Researcher: The surface this nanobody covers is a stretch of strands, loops and a little helix, mixing hydrophobic and charged side chains. It belongs to cobalt-precorrin-7 (C(5))-methyltransferase from Lactobacillales.

Target: MITVTGIGPGEETLVLNRVLDEIKQAEIVIGSTRQLEIVPSTFTGLKKELPKKLSELEDFLQQEKAKRIVLLASGEPLLYGIGNWLSNKFDEEEIQIIPGISSMQYLFSRLKLSMNDTYLTSSHGKEPNFDLILSLPKVALVTDEKIGPFQIAEEIRRRGLNRTIFIGENLSYPEEKIRTFNESTVPNEKYEMNVVVLLDEG

Starting nanobody: QLQLVESGGGLVQAGGSLRLSCTASGSVLSMGWFRQGPGKEREFVASILWGTGDPYYVDSVKGRFTISRDNAKNTLYLQMNSLKSEDTAVYYCAALTVRGDRVKFHWGKGTRVTVSS

Backbone model:
Amino acid sequence: MITVTGIGPGEETLVLNRVLDEIKQAEIVIGSTRQLEIVPSTFTGLKKELPKKLSELEDFLQQEKAKRIVLLASGEPLLYGIGNWLSNKFDEEEIQIIPGISSMQYLFSRLKLSMNDTYLTSSHGKEPNFDLILSLPKVALVTDEKIGPFQIAEEIRRRGLNRTIFIGENLSYPEEKIRTFNESTVPNEKYEMNVVVLLDEG
Amino acid sequence: QLQLVESGGGLVQAGGSLRLSCTASGSVLSMGWFRQGPGKEREFVASILWGTGDPYYVDSVKGRFTISRDNAKNTLYLQMNSLKSEDTAVYYCAALTVRGDRVKFHWGKGTRVTVSS
Repeated sequence: MITVTGIGPGEETLVLNRVLDEIKQAEIVIGSTRQLEIVPSTFTGLKKELPKKLSELEDFLQQEKAKRIVLLASGEPLLYGIGNWLSNKFDEEEIQIIPGISSMQYLFSRLKLSMNDTYLTSSHGKEPNFDLILSLPKVALVTDEKIGPFQIAEEIRRRGLNRTIFIGENLSYPEEKIRTFNESTVPNEKYEMNVVVLLDEG
Repeated sequence: QLQLVESGGGLVQAGGSLRLSCTASGSVLSMGWFRQGPGKEREFVASILWGTGDPYYVDSVKGRFTISRDNAKNTLYLQMNSLKSEDTAVYYCAALTVRGDRVKFHWGKGTRVTVSS
């Protein structure tokens, strides 16, 4: 049985108790070096770092799936995360998915903003559908180095539109940075791992 | 309607100091300072998340400028030390208010800072 579980945005107190229960019953726990830090010192099974290639992870999981395996996912597994990959590679009966607190949910909580009617999307690996997302009053994105906060702000400006832009970097880690801009004031700088929230100013 | 009352701008010699202040008339999620230099677009200088007091700075002012808040007075400060000619700008207080789904950016009228060589 392969269980993918969301471990939340980073802060230990935001890891759900269910995650710790799944780890306790696991024979193998798989994650990045940072993700594996949440594994209690009382765990006696195998801690395995994620391989560089998903094909290597797939081969390992196919070989070992008779064991109780926990695959750690940052935030929420089905929000642009490894849970989507797992669901495409394995049968429904072979997998279990445990939710976590996404970095998007965390950012909204830190800002005390309603998440109602928020369009959730990503700029990772592709250009977002700007025609769509800039027609909506509330949008949240996970971004990457190619299409990050500055590039999104430039597109808003190019279209002659106005948005309030929240940028949360390294959310729930000690290096957390939460800043607010409009389309004309977003700095042209390198951003850490981040979430962008776009709001129509009303 | 949120009101922002700014003070502290003026003329100062390079290497000198100024302290800007901005008082908000109501509750805010964050406040900050932006500036617009001659022939330039308005740019971020520093901000503070009101609930935590966590400060953020643009790189060009780190170590020279200090942003702070006084919760009791609902007042934002910017201590500007070691001023340079490139710091010459109109400085705008900005505040973000949030009520449910409604978010609004508020701007002060601006205060001019002129740094002479």

Modeller: Every effect on binding here comes from computation rather than experiment, as do the structures. Numbering is sequential along each chain, with no antibody scheme. Residues mentioned below 110 are the binder's, and the rest are the target's.

Researcher: Does V98E make the association less stable?

Modeller: Yes, it is predicted to. Val98 rests against the target's Leu113, and with glutamate no reliable binding pose emerges. A charge probably suits that hydrophobic neighbour poorly.

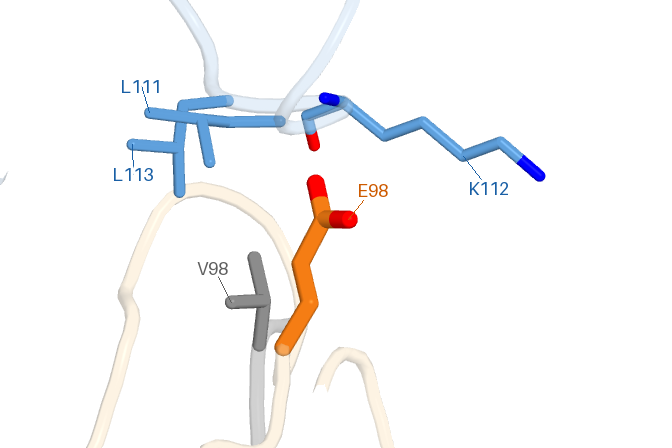
V98E overlaid on the earlier pose, with the old side chain gray, the new one orange, and target Leu111, Lys112 and Leu113 blue. Throughout, dashed lines are the polar contacts of just the one model drawn; some don't hold up in repeat predictions, and the text doesn't count them.

Researcher: Does Y56D favour binding or disfavour it?

Modeller: It disfavours it, in the model. Tyr56 lies across the target's Lys177, Ile178 and Arg179, while the aspartate variant cannot be placed confidently. Broad ring contact seems more useful here than a negative charge near those basic residues.

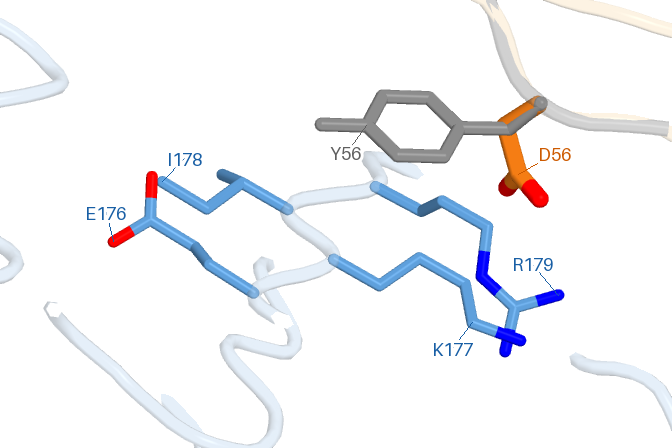
Y56D overlaid on the earlier pose, beside target Lys177, Ile178 and Arg179.

Researcher: Is F105L a help, a hindrance or neither?

Modeller: A predicted hindrance. Phe105 meets the target's Thr180 and Phe181, and leucine leaves the pose uncertain, perhaps because it lacks the flat aromatic face.

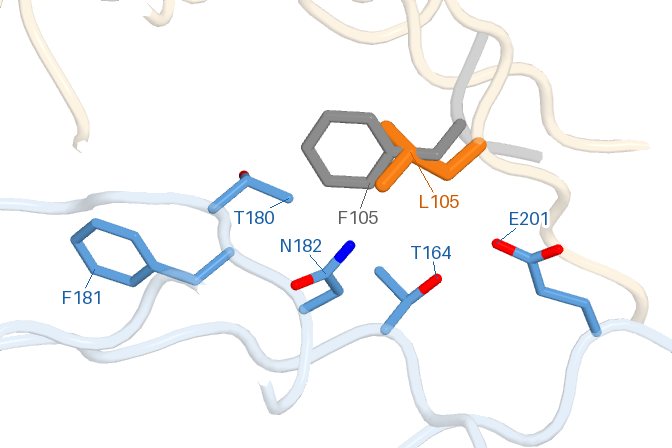
F105L beside target Thr180 and Phe181.

Researcher: Imagine a variant with L96R+D101G+F105I. How would its affinity compare?

Modeller: Lower, by prediction, with no dependable pose. Originally Leu96 touches the target's Phe166 and Thr180, Asp101 hydrogen-bonds to Ser114 and pairs with Lys138, and Phe105 covers Thr180 and Phe181. All those side chains change together, so the blame cannot be assigned.

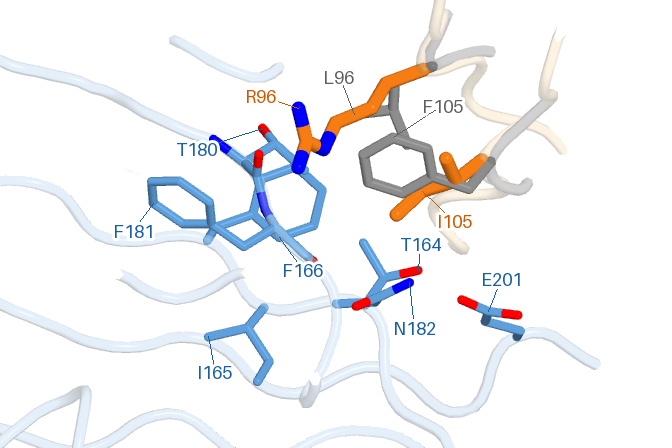
L96R and F105I overlaid on the earlier pose, near target Phe166, Thr180 and Phe181.

Researcher: Does V98L destabilise the complex?

Modeller: Yes, computed stability falls, so the start remains the best design so far. Leucine is hydrophobic like the valine against target Leu113, yet the binder's placement becomes doubtful. Since glutamate also loses, valine's compact shape may matter.

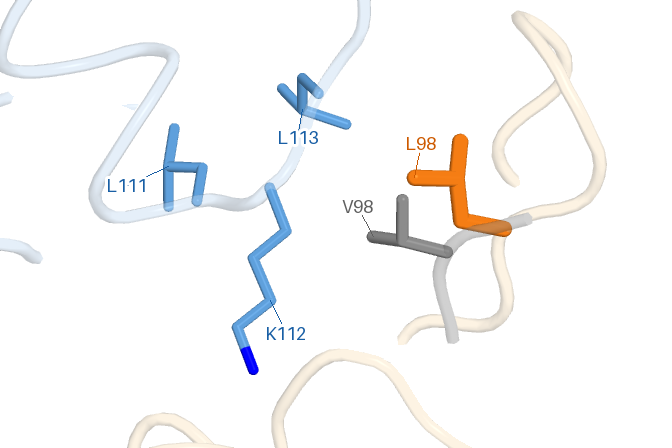
V98L near target Leu111, Lys112 and Leu113.

Researcher: Is binding favoured or disfavoured by F105W?

Modeller: Favoured, the prediction says, and the swap is carried forward. Tryptophan keeps the contacts with target Thr180 and Phe181 and adds a hydrogen bond to Thr164. Its larger ring system includes an NH donor, which plausibly suits this partly polar patch.

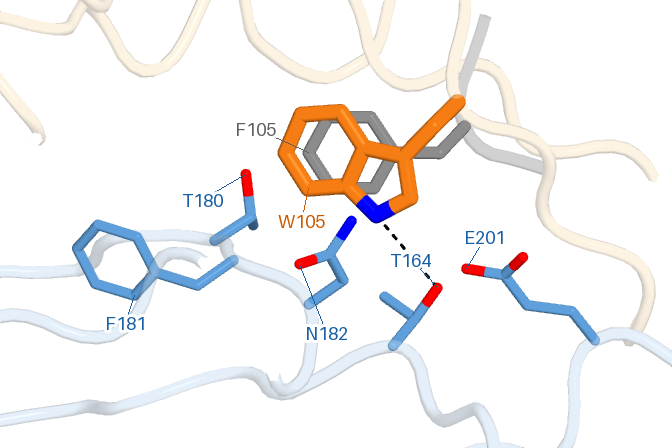
F105W with target Thr164, Thr180 and Phe181.

Researcher: What is your verdict on S47D?

Modeller: A large hindrance to modelled binding. Ser47 only grazes the target's Arg179. Aspartate could in principle pair with that arginine, but no trustworthy pose results. There may be too little room or water for a carboxylate.

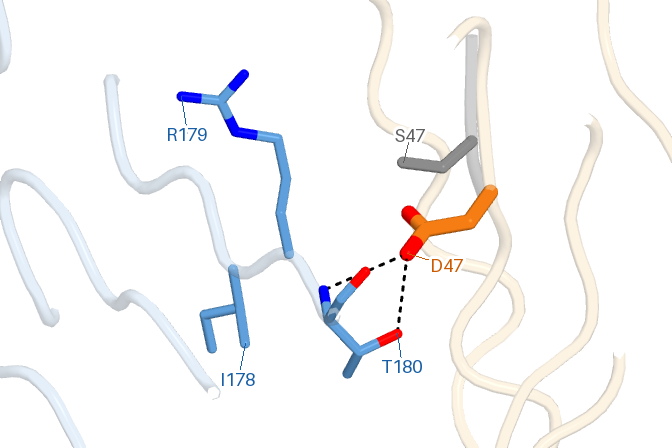
S47D near target Ile178, Arg179 and Thr180.

Researcher: Suppose only L29N changes in the best design so far. How does affinity compare?

Modeller: Predicted affinity is higher, so the swap stays. Leu29 sits against target Leu111, whereas asparagine merely brushes Leu111 and Lys112. Elsewhere, Gly100 gains a backbone hydrogen bond with target Ser114, but some packing on Phe181 and Thr164 goes, and like charges draw close. The contacts don't clearly explain the gain.

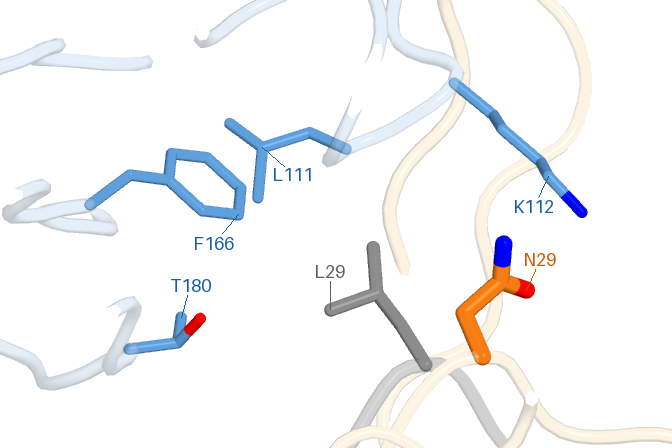
L29N near target Leu111 and Lys112.

Researcher: Does Y56W make the association less stable?

Modeller: Yes, far less stable in the model. Tyrosine's fit along target Lys177 to Arg179 gives way to an unresolved pose. With aspartate also losing, this site appears selective for tyrosine's size and shape.

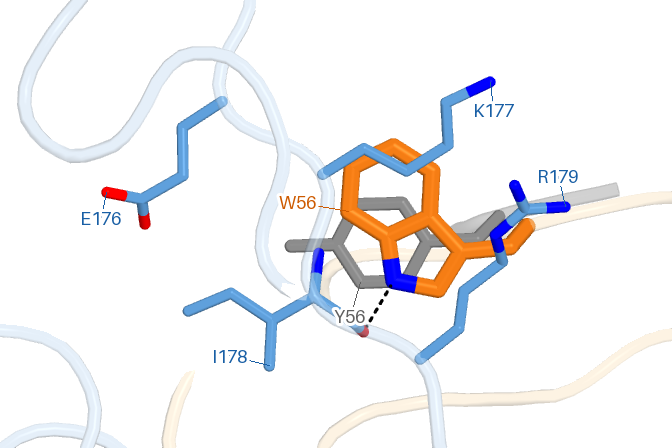
Y56W beside target Lys177, Ile178 and Arg179.

Researcher: Does G51D favour binding or disfavour it?

Modeller: It favours predicted binding and joins the design. Gly51 has no lasting target contact, while aspartate forms a salt bridge with the target's Lys112. An idle position apparently gains a useful charge partner.

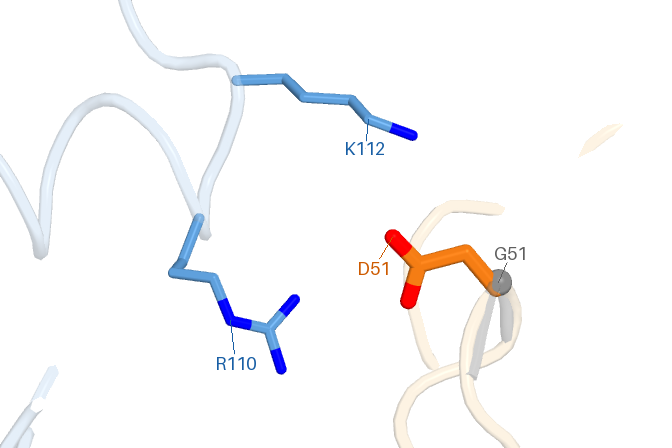
G51D with target Arg110 and Lys112.

Researcher: Would you call D51E+T52V+L96Y a help, a hindrance or neither?

Modeller: A major hindrance, as computed, with no secure placement. Beforehand, Asp51 pairs with target Lys112, Thr52 skims Arg110, and Leu96 nestles against Phe166 and Thr180. Tyrosine might crowd that patch, but no swap is isolated.

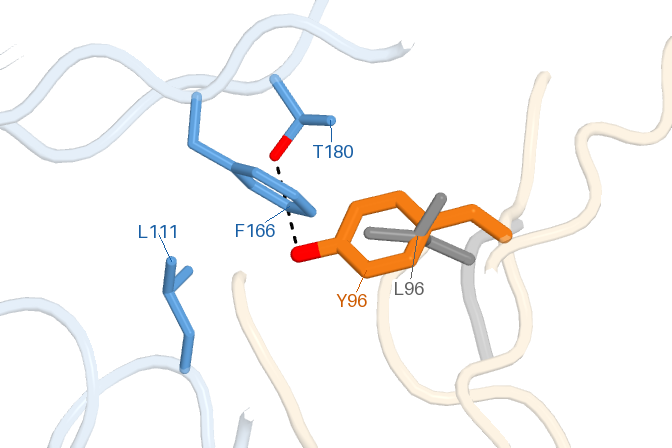
L96Y near target Leu111, Phe166 and Thr180.

Researcher: Imagine the best design so far with just W105F. What happens to affinity?

Modeller: It is expected to be much lower. Tryptophan touches target Thr164, Thr180 and Phe181, while phenylalanine retains only Thr180 and loses the hydrogen bond to Thr164. Val103 also leaves target Phe166, although Phe34 regains Phe181. This reversal supports keeping tryptophan.

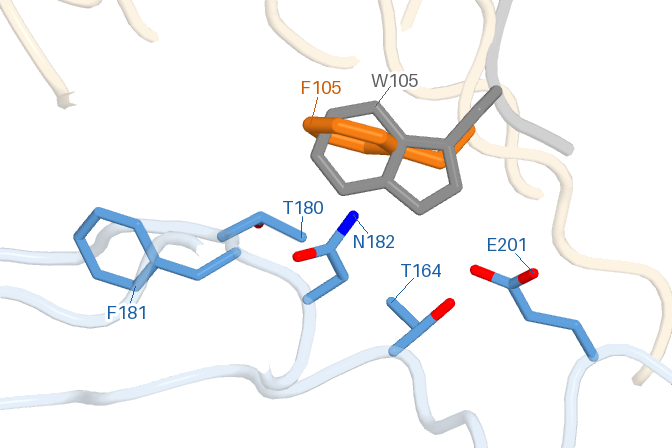
W105F with target Thr164, Thr180 and Phe181.

Researcher: With Asn29 and Asp51 now present, does S47D destabilise the association?

Modeller: Yes, predicted stability again drops sharply. Serine's light touch on target Arg179 is replaced by an uncertain pose, suggesting that even a marginal contact can mark a restrictive position.

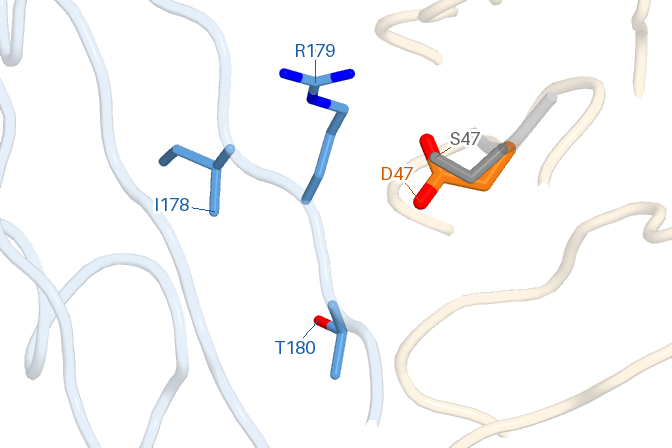
S47D beside target Ile178, Arg179 and Thr180.

Researcher: Does N29L+T97E+V103G favour or disfavour binding?

Modeller: It favours it in the model, becoming the best design so far. The pose shifts, and the restored Leu29 meets target Phe166, where asparagine had been skimming Leu111 and Lys112. Position 103 trades valine's packing on target Phe166 and Leu199 for backbone hydrogen bonds with Asp200 and Gly202, perhaps because glycine allows a closer approach. Position 97 has no steady contact either way.

Elsewhere, Ser30 gains a hydrogen bond to target Thr180, while Glu41 loses its salt bridge with Arg157 and Gly100 its bond with Ser114. No single swap can take the credit.

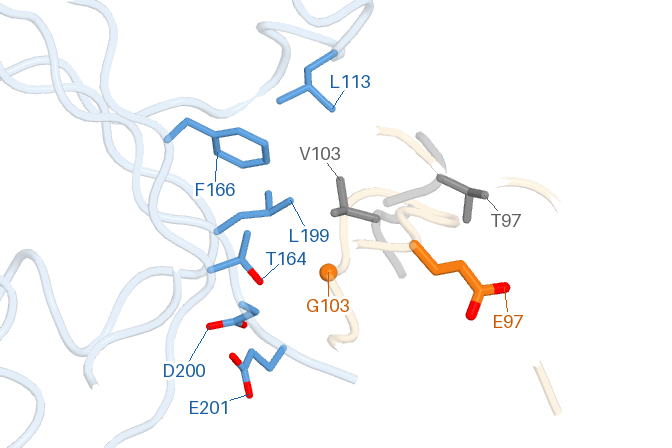
T97E and V103G, with target Phe166, Leu199 and Asp200.

Researcher: Is R102T a help or a hindrance?

Modeller: Neither, really, by prediction, so arginine stays. Arg102 hydrogen-bonds to the backbone of target Glu201 and touches Gly202. Threonine instead lies against Asp200 and Gly202, apparently an even trade.

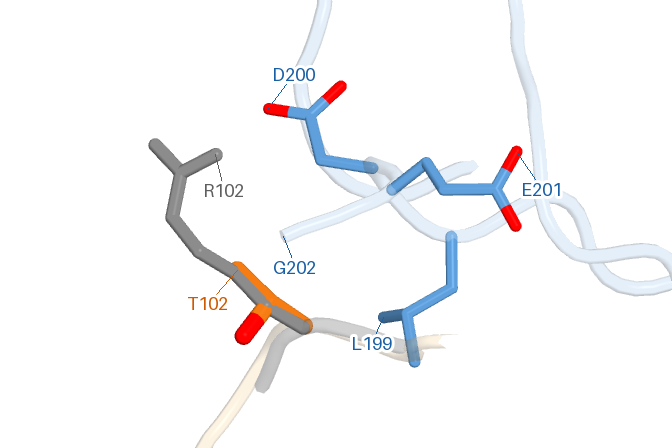
R102T beside target Asp200, Glu201 and Gly202.

Researcher: If D54E is the only difference, how does affinity compare?

Modeller: Computed affinity is roughly unchanged, and aspartate is retained. Both acids form a salt bridge with target Arg110 and sit near the like-charged Glu176, so the extra length seems to matter little.

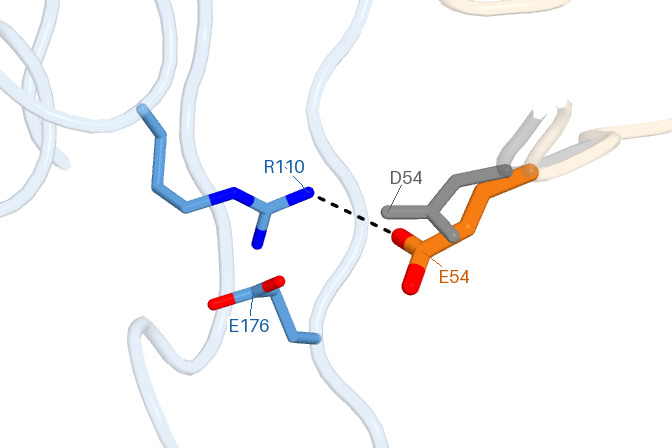
D54E with target Arg110 and Glu176.

Researcher: Which design is best overall?

Modeller: The one carrying G51D+T97E+V103G+F105W relative to the start. It is predicted to bind far better, and its interface is modelled with confidence.

Final nanobody: QLQLVESGGGLVQAGGSLRLSCTASGSVLSMGWFRQGPGKEREFVASILWDTGDPYYVDSVKGRFTISRDNAKNTLYLQMNSLKSEDTAVYYCAALEVRGDRGKWHWGKGTRVTVSS

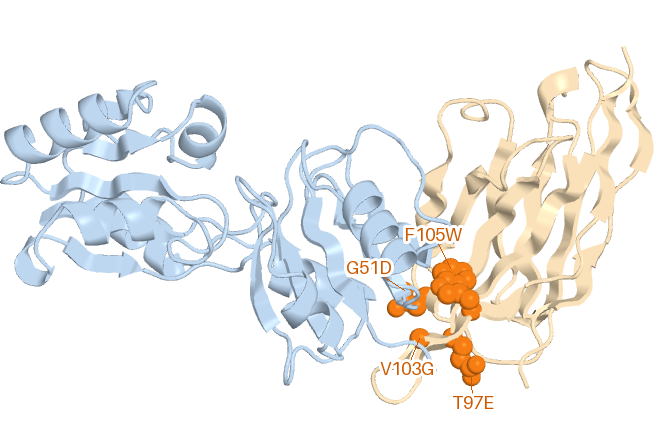
The final complex, with the target pale blue, the binder pale orange and side chains that differ from the start as orange spheres.

Researcher: What does this target want from a binder?

Modeller: The predictions favour well-fitted aromatic and hydrophobic side chains across its strands: Tyr56 along target Lys177 to Arg179, and Trp105 on Thr180 and Phe181, with its hydrogen bond going to the Phe181 backbone in the final pose. Leu29 and Leu96 cover target Phe166, while Phe34 and Phe44, neither varied here, contact Phe181.

Around that core, they favour acids facing the target's basic residues: Asp51 with Lys112, either acid at 54 with Arg110, and Asp101 with Lys138. Gly103 bonds to the backbone at the target's tail, though its support comes only from a combined variant. They weigh against aspartate at 47, aspartate or tryptophan at 56, glutamate or leucine at 98, and shrinking Trp105 to phenylalanine or leucine.